Engineer: The target is the DNA-binding transcriptional regulator ModE from Bacillota, possibly just one domain of it: MDHLRYHLTVRLYRQDKSFGPGPMRLLRGVEEGGSLHQAAEAMGMSYSKAWTLLRKLEKEWGFTLLDRQPGGPKGGGSVLTPEGRDLLERYEAMCAQVEQAAQKAFAQYFQ

The starting nanobody, numbered sequentially along its chain, is: QVQLVESGGGLVQPGRSLRLSCAASGYTIRRAAMAWYRQAPGKQRELVASIFRRGITVYADSVKGRFTISRDNGKNTVYLQMNSLKPEDTAVYYCNVFGYDYWGQGTQVTVSS

Structure prediction before any mutation:
């Protein structure tokens, strides 16, 4: 009775590969931890798959999402490009606005 | 481990204000999207306000103009300033990273005569 709920997923396409929850989590993980390998591991995704996914998106969107992080203790970390940060922030902000609209509609029609 | 501790709730009369705080440890909020949610008895938890890395904010229509989300990166803390409180704002308020599925105990806000 009071346990009805909904979930939303937003996926953006320029061509074949969506920018959605998977790429978002990878980019958030790099932003937080500085490593694509660790971000992929945290999601249960192989580094090779994560790399292939992001390269496909970079080609389709026309800009890079990650740069190498120079000078780290291990010499091999990653950071988001300005374009990658912009995409991530805009996607997350869009998701928040869609969630607000969904909450309003859900209350109107199902509560 | 990431820890988010909410505080600042209480019982207040309609029209009054409260400021909620969310102290984070084990997690750097400067590089994160942060949000406040609330849950009233018998209802689904709802997104109230979000603040993104560059300072963009998003609010539920029901709180626009009354609530303000902000953060202090130096204190690693997120705030929710709640003005002109209404009985409909009564809920447990939760702070979280936007979209994460971790939930603490929250802080109770009760708006009642």
């Amino acid at each position: 009775m009071d346990h009805l709920r909904y979930h939303l997923t937003v996926r953006l396409y320029r061509q074949d590969k969506s920018f959605g929850p998977g790429p978002m989590r990878l980019l958030r993980g790099v932003e937080e931890g500085g490593s694509l390998h660790q971000a992929a591991e945290a999601m249960g995704m192989s580094y090779s798959k994560a790399w292939t996914l992001l390269r496909k998106l970079e080609k389709e969107w026309g800009f890079t999402l990650l740069d190498r992080q120079p000078g780290g203790p291990k010499g091999g970390g990653s950071v988001l490009t300005p374009e990658g940060r912009d995409l991530l922030e805009r996607y997350e902000a869009m998701c928040a606005q869609v969630e607000q609209a969904a909450q309003k509609a859900f209350a109107q029609y199902f509560q | 481990q990431v820890q988010l501790v909410e505080s600042g709730g209480g019982l207040v009369q309609p029209g009054r204000s409260l400021r909620l705080s969310c102290a984070a440890s084990g997690y750097t909020i400067r590089r994160a999207a942060m949000a406040w949610y609330r849950q009233a008895p018998g209802k689904q938890r709802e997104l109230v306000a979000s603040i993104f890395r560059r300072g963009i904010t998003v609010y539920a229509d029901s709180v626009k103009g009354r609530f303000t989300i902000s953060r202090d990166n130096g204190k690693n803390t997120v705030y929710l300033q709640m003005n002109s409180l209404k009985p409909e704002d009564t809920a447990v308020y939760y702070c979280n990273v936007f979209g994460y599925d971790y939930w603490g105990q929250g802080t109770q806000v009760t708006v009642s005569s």

Analyst: All the structures and binding effects here come from computation rather than measurement.

Engineer: What happens when the binder takes serine 50 to asparagine and arginine 54 to leucine in CDR2, with phenylalanine 98 to leucine in CDR3?

Analyst: The modelled interaction gets far weaker, and no reliable binding arrangement emerges. Ser50 only grazes the target, but Arg54 forms a salt bridge with target Asp86, and Phe98 rests against target Glu92, Cys95 and Ala96. Losing either the charge or the ring could matter.

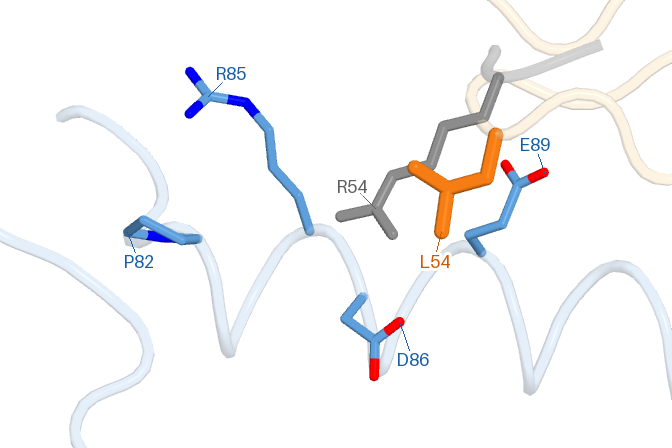
Arginine 54 to leucine near target Asp86 and Glu89, with the old side chain gray, the new one orange and target residues blue. In every panel, a dashed line is a polar contact in that particular model; a bond that most other predictions lack is treated as absent in the text.

Engineer: What about glycine 99 to leucine, in CDR3 of the starting design?

Analyst: Predicted affinity rises, making this the running best. Glycine has no lasting contact, whereas leucine settles against target Met24 and Cys95, probably covering a hydrophobic patch. The binder's framework Tyr37 also gains a hydrogen bond to target Glu99.

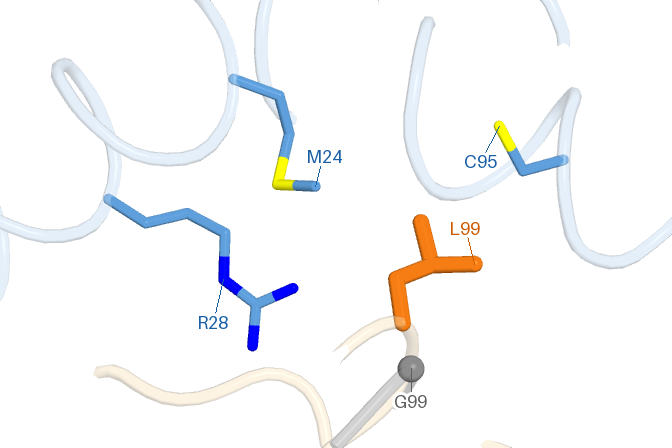
Glycine 99 to leucine, with target Met24, Arg28 and Cys95.

Engineer: Keeping Leu99, how does arginine 53 to isoleucine in CDR2 fare?

Analyst: It comes out behind in the prediction. Arg53 forms a salt bridge with target Glu92, despite lying near the target's positive Arg28. Isoleucine merely brushes Arg28 and Glu89, which suggests that a nonpolar side chain suits this charged surface poorly.

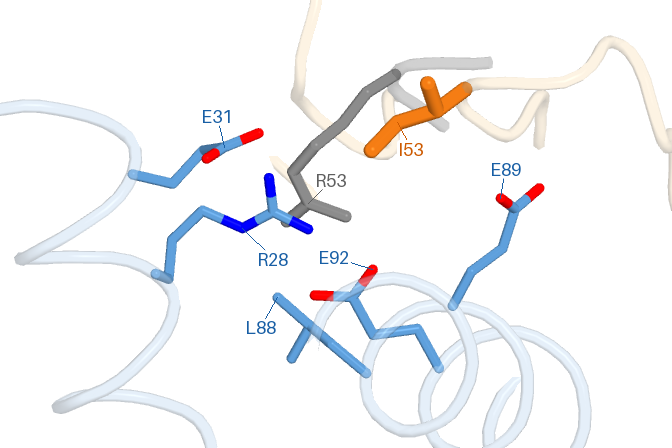
Arginine 53 to isoleucine, with target Arg28, Glu89 and Glu92.

Engineer: And tyrosine 27 to arginine in CDR1, serine 50 to aspartate and tyrosine 100 to phenylalanine in CDR3?

Analyst: That design is far less likely to bind, by the model, which cannot place it with confidence. The mutations remove Tyr27's hydrogen bond to target Glu32, put a charge beside target Ala96, and take the hydroxyl off a ring lying against target Arg25 and Arg28. Their effects can't be separated.

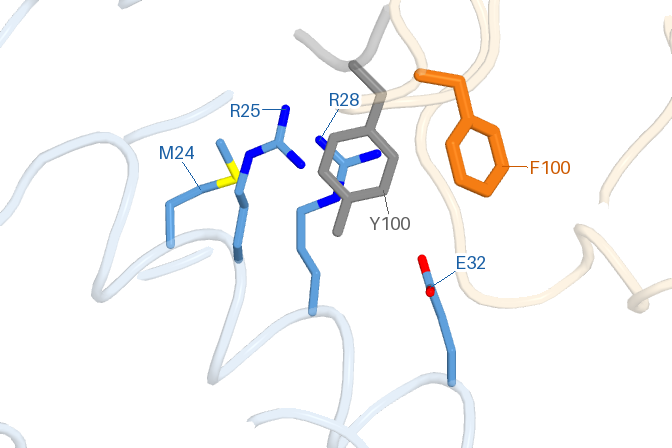
Tyrosine 100 to phenylalanine, laid onto the earlier design's pose, with target Arg25, Arg28 and Glu32.

Engineer: Suppose the round combines tyrosine 27 to glutamate and arginine 31 to asparagine in CDR1 with tyrosine 59 to proline in CDR2?

Analyst: It is a poorer predicted binder. Glu27 brings a negative charge up to target Glu32, where tyrosine offers a hydrogen bond, and Asn31 cannot keep arginine's salt bridge to target Glu31. Both plausibly hurt on this acidic stretch of helix. Position 59 only skims target Gln100 either way.

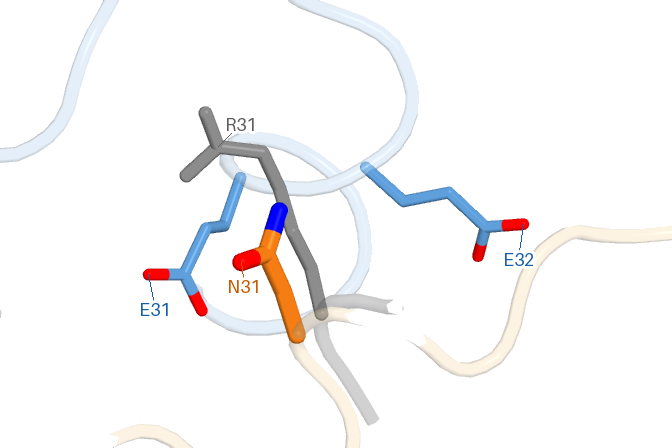
Arginine 31 to asparagine, with target Glu31 and Glu32.

Engineer: What do phenylalanine 52 to arginine in CDR2, arginine 53 to tyrosine and leucine 99 to methionine do together?

Analyst: Predicted affinity falls sharply, leaving no trustworthy pose. Phe52 covers target Ala93 and Ala96, perhaps an awkward spot for a long, charged side chain. But Arg53's salt bridge and Leu99's branched shape go too, so the cause stays open.

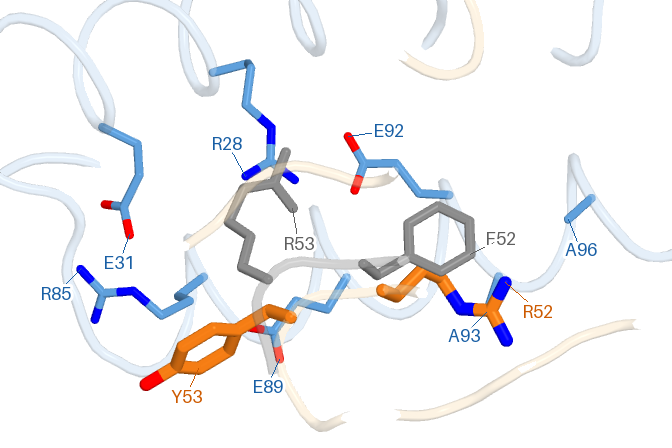
Phenylalanine 52 to arginine and arginine 53 to tyrosine, with target Glu89, Glu92, Ala93 and Ala96.

Engineer: How about tyrosine 100 to arginine alone?

Analyst: The modelled interaction gets much stronger, and Arg100 joins Leu99 in the running best. Tyrosine lies against target Arg25 and Arg28. Arginine keeps the Arg28 contact and adds a salt bridge to target Glu32, the likely source of the gain. The binder's Phe98 and Leu99 also close in on target Glu92, though its Tyr37 lets go of target Glu99.

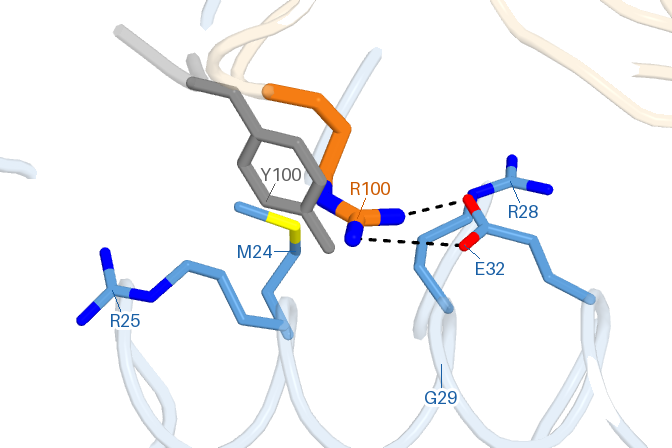
Tyrosine 100 to arginine, with target Arg25, Arg28 and Glu32.

Engineer: From there, what about arginine 54 to alanine, phenylalanine 98 to leucine and, also in CDR3, tyrosine 102 to phenylalanine?

Analyst: They come out far behind in the prediction. Leu98 still touches target Glu92 but misses Cys95 and Ala96, so the ring's reach may matter. Positions 54 and 102 also lose their faint contacts with target acidic residues and may share the blame.

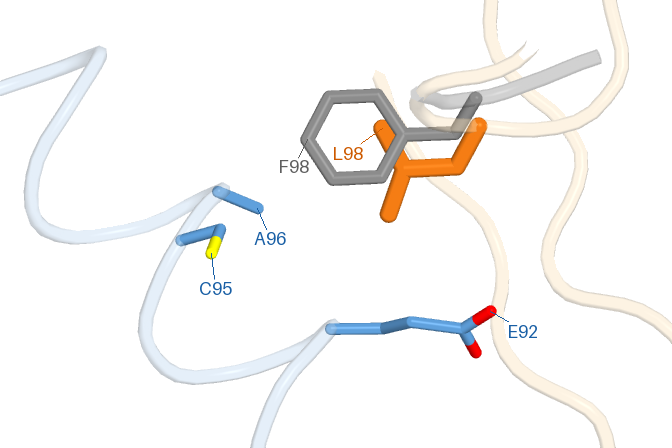
Phenylalanine 98 to leucine, with target Glu92, Cys95 and Ala96.

Engineer: And phenylalanine 52 to histidine, isoleucine 56 to leucine in CDR2, and leucine 99 to glycine?

Analyst: This is a much poorer predicted binder. Gly99 gives up nearly all of leucine's contact with target Met24, Glu92 and Cys95, undoing an earlier gain, which probably explains part of the drop. His52 no longer reaches target Ala96, and Leu56 only grazes target Ala93.

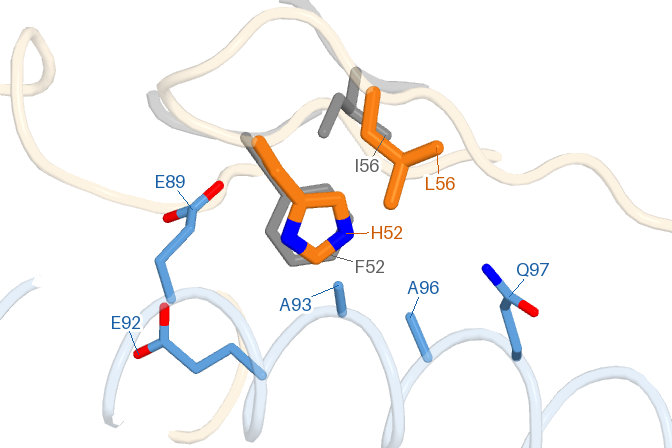
Phenylalanine 52 to histidine and isoleucine 56 to leucine, with target Glu92, Ala93 and Ala96.

Engineer: What does isoleucine 56 to arginine do by itself?

Analyst: Predicted affinity falls. Isoleucine has no stable contact here, and arginine merely brushes target Glu89, Ala93 and Gln97. Meanwhile the binder's Arg31 loses its salt bridge to target Glu31, so the cost may be indirect.

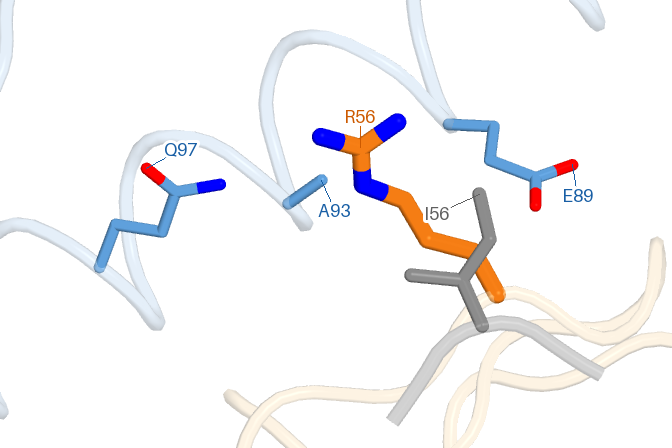
Isoleucine 56 to arginine, with target Glu89, Ala93 and Gln97.

Engineer: How does valine 58 to tyrosine in CDR2 turn out?

Analyst: By the model, it is much less likely to bind. Tyrosine keeps valine's contacts with target Ala96 and Gln97, reaches Ala93 and hydrogen-bonds to Gln97. However, the binder's Leu47 and Ala60 lose backbone hydrogen bonds to target Gln100. The bulky ring may be shifting its neighbours, so a richer local contact can mislead.

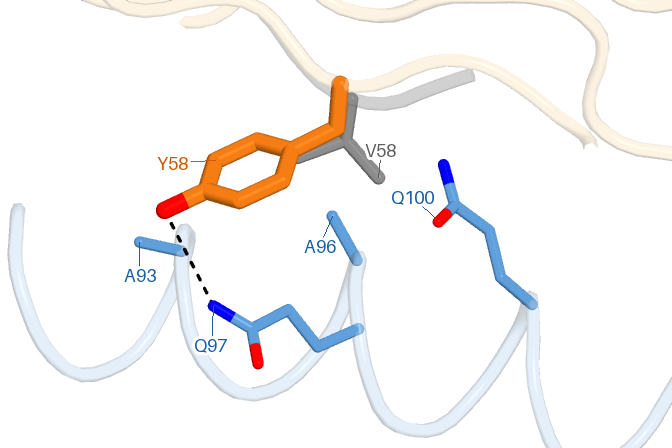
Valine 58 to tyrosine, with target Ala93, Ala96, Gln97 and Gln100.

Engineer: What of phenylalanine 52 to arginine, arginine 53 to tyrosine and arginine 100 to glycine?

Analyst: The modelled interaction gets far weaker, with no dependable placement. These mutations remove Phe52's ring from the target helix, Arg53's salt bridge, now to target Glu89, and Arg100's bridge to target Glu32. The same pair at 52 and 53 fared badly before, but is never tested alone.

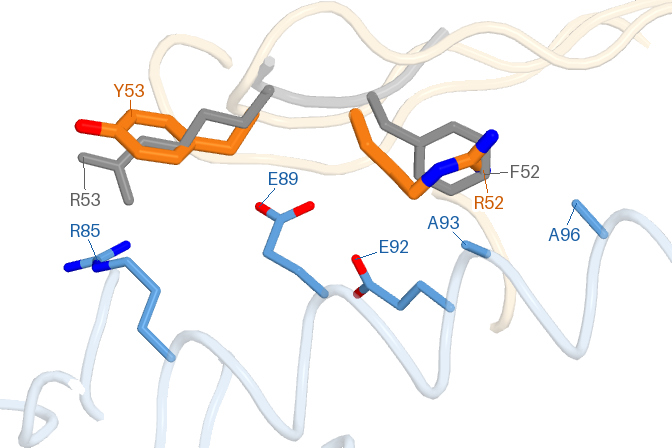
Phenylalanine 52 to arginine and arginine 53 to tyrosine, with target Glu89, Glu92, Ala93 and Ala96.

Engineer: And valine 58 to isoleucine?

Analyst: Predicted affinity is about level, so Val58 stays. Isoleucine keeps target Gln97 and loses Ala96, while the binder's Leu47 gains contact with target Gln100. The site seems to tolerate a little extra bulk better than a whole ring.

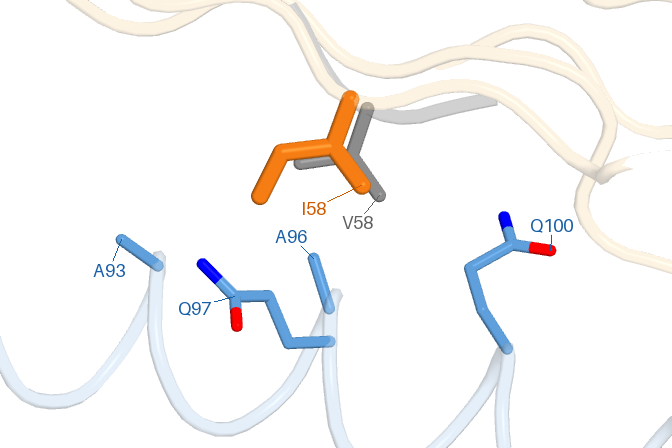
Valine 58 to isoleucine, with target Ala96, Gln97 and Gln100.

Engineer: What follows from arginine 53 to serine?

Analyst: The prediction is essentially unchanged, and Arg53 is kept. Serine trades the salt bridge to target Glu89 for a hydrogen bond, and removes a positive charge near target Arg85. Alongside the earlier isoleucine result, this suggests that polarity matters more here than charge.

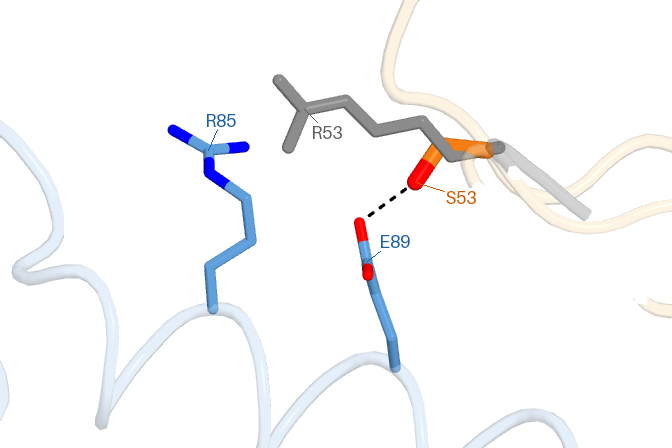
Arginine 53 to serine, with target Arg85 and Glu89.

Engineer: How about arginine 31 to glycine, tyrosine 59 to phenylalanine and arginine 100 to lysine?

Analyst: Together they make a far poorer predicted binder. Gly31 loses arginine's salt bridge to target Glu31 and the backbone hydrogen bond to target Arg28. Lys100 still pairs with target Glu32 but no longer lies against Arg28. Either loss could count, while position 59 remains peripheral.

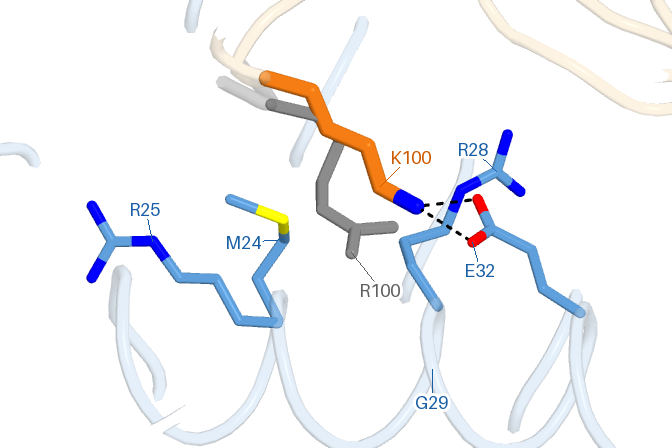
Arginine 100 to lysine, with target Arg28 and Glu32.

Engineer: And leucine 99 to phenylalanine?

Analyst: Predicted affinity falls steeply. Phenylalanine touches the same target residues as leucine, Met24, Glu92 and Cys95, so those contacts don't explain it. The binder's Phe98 loses target Cys95 and its Arg31 loses the salt bridge to target Glu31, hinting that the larger ring disturbs the fit.

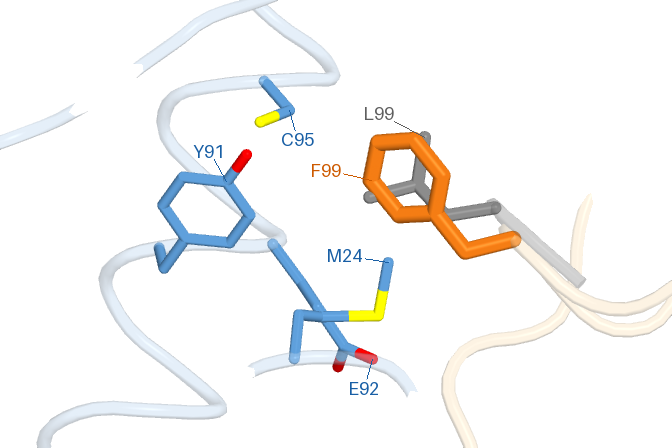
Leucine 99 to phenylalanine, with target Met24, Glu92 and Cys95.

Engineer: What about phenylalanine 52 to aspartate, isoleucine 56 to arginine and phenylalanine 98 to tyrosine?

Analyst: This comes out ahead in the prediction, and all three enter the running best. Tyr98 keeps the ring's contacts and adds hydrogen bonds to target Glu99 and the backbone of Cys95 and Ala96. The binder's Tyr37 regains Glu99 too. Asp52 gives up most of phenylalanine's contact, and Arg56, unfavorable alone, only skims the target. The new hydroxyl is a plausible explanation, but no variant isolates it.

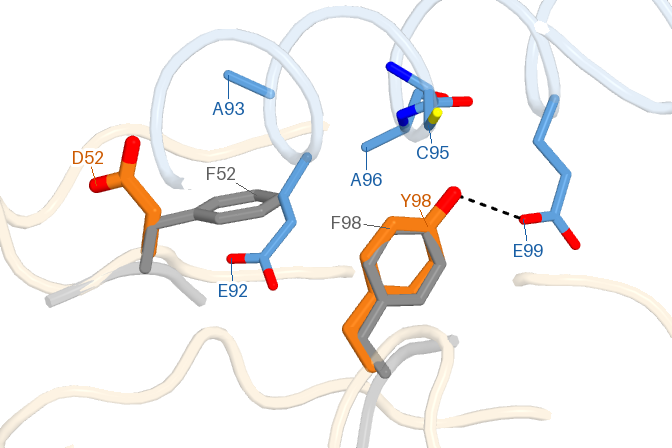
Phenylalanine 98 to tyrosine and phenylalanine 52 to aspartate, with target Ala93, Cys95, Ala96 and Glu99.

Engineer: On that design, what do tyrosine 27 to phenylalanine, arginine 56 to histidine and tyrosine 98 to tryptophan give?

Analyst: The modelled interaction gets much weaker, and no convincing pose remains. Both tyrosines lose hydroxyls, at sites that hydrogen-bond to target Glu32 and Glu99 respectively, and tryptophan adds bulk. Arg56 has little contact to lose, though no single mutation can be blamed.

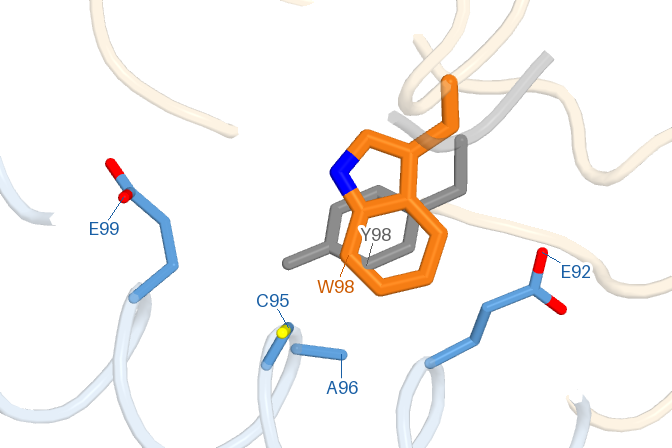
Tyrosine 98 to tryptophan, with target Glu92, Cys95, Ala96 and Glu99.

Engineer: Which design is best overall?

Analyst: The one carrying Asp52, Arg56, Tyr98, Leu99 and Arg100. It is a far better predicted binder than the start, with a confidently modelled interface: QVQLVESGGGLVQPGRSLRLSCAASGYTIRRAAMAWYRQAPGKQRELVASIDRRGRTVYADSVKGRFTISRDNGKNTVYLQMNSLKPEDTAVYYCNVYLRDYWGQGTQVTVSS

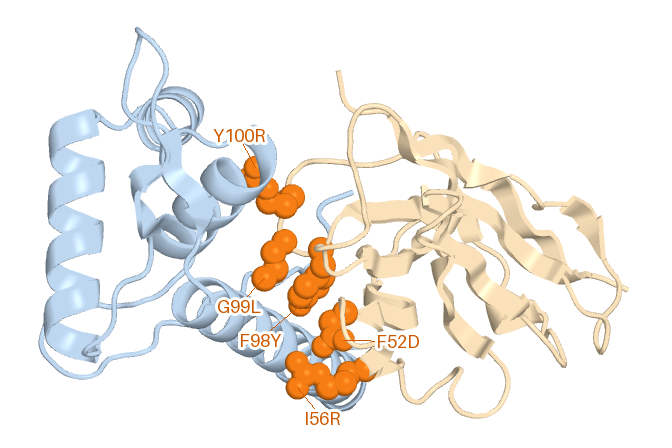
The final complex, with the target pale blue, the binder pale orange and side chains that differ from the start as orange spheres.

Engineer: So what does this target want from a binder?

Analyst: The predictions favor a closely fitted CDR3, with leucine at 99 against target Met24 and Cys95, and arginine at 100 lying along target Arg28 and pairing with Glu32. Those have the clearest support. Tyrosine at 98, combining ring contact with hydrogen bonds around target Cys95, Ala96 and Glu99, also looks suitable, though its evidence is shared with Asp52 and Arg56.

Around that core, they favor hydrogen-bond donors and positive charges facing the target's glutamates: binder Tyr27 at Glu32, Arg31 at Glu31, and a polar residue at 53 by Glu89. Position 58 suits a modest branched side chain, while the binder's framework Tyr37, Leu47 and Asp61 extend the interface along target Glu99 to Lys104.

They argue against aromatic rings at 58 or 99, glycine at 99, isoleucine at 53 and, less certainly, a negative charge at 27 or the loss of Arg31.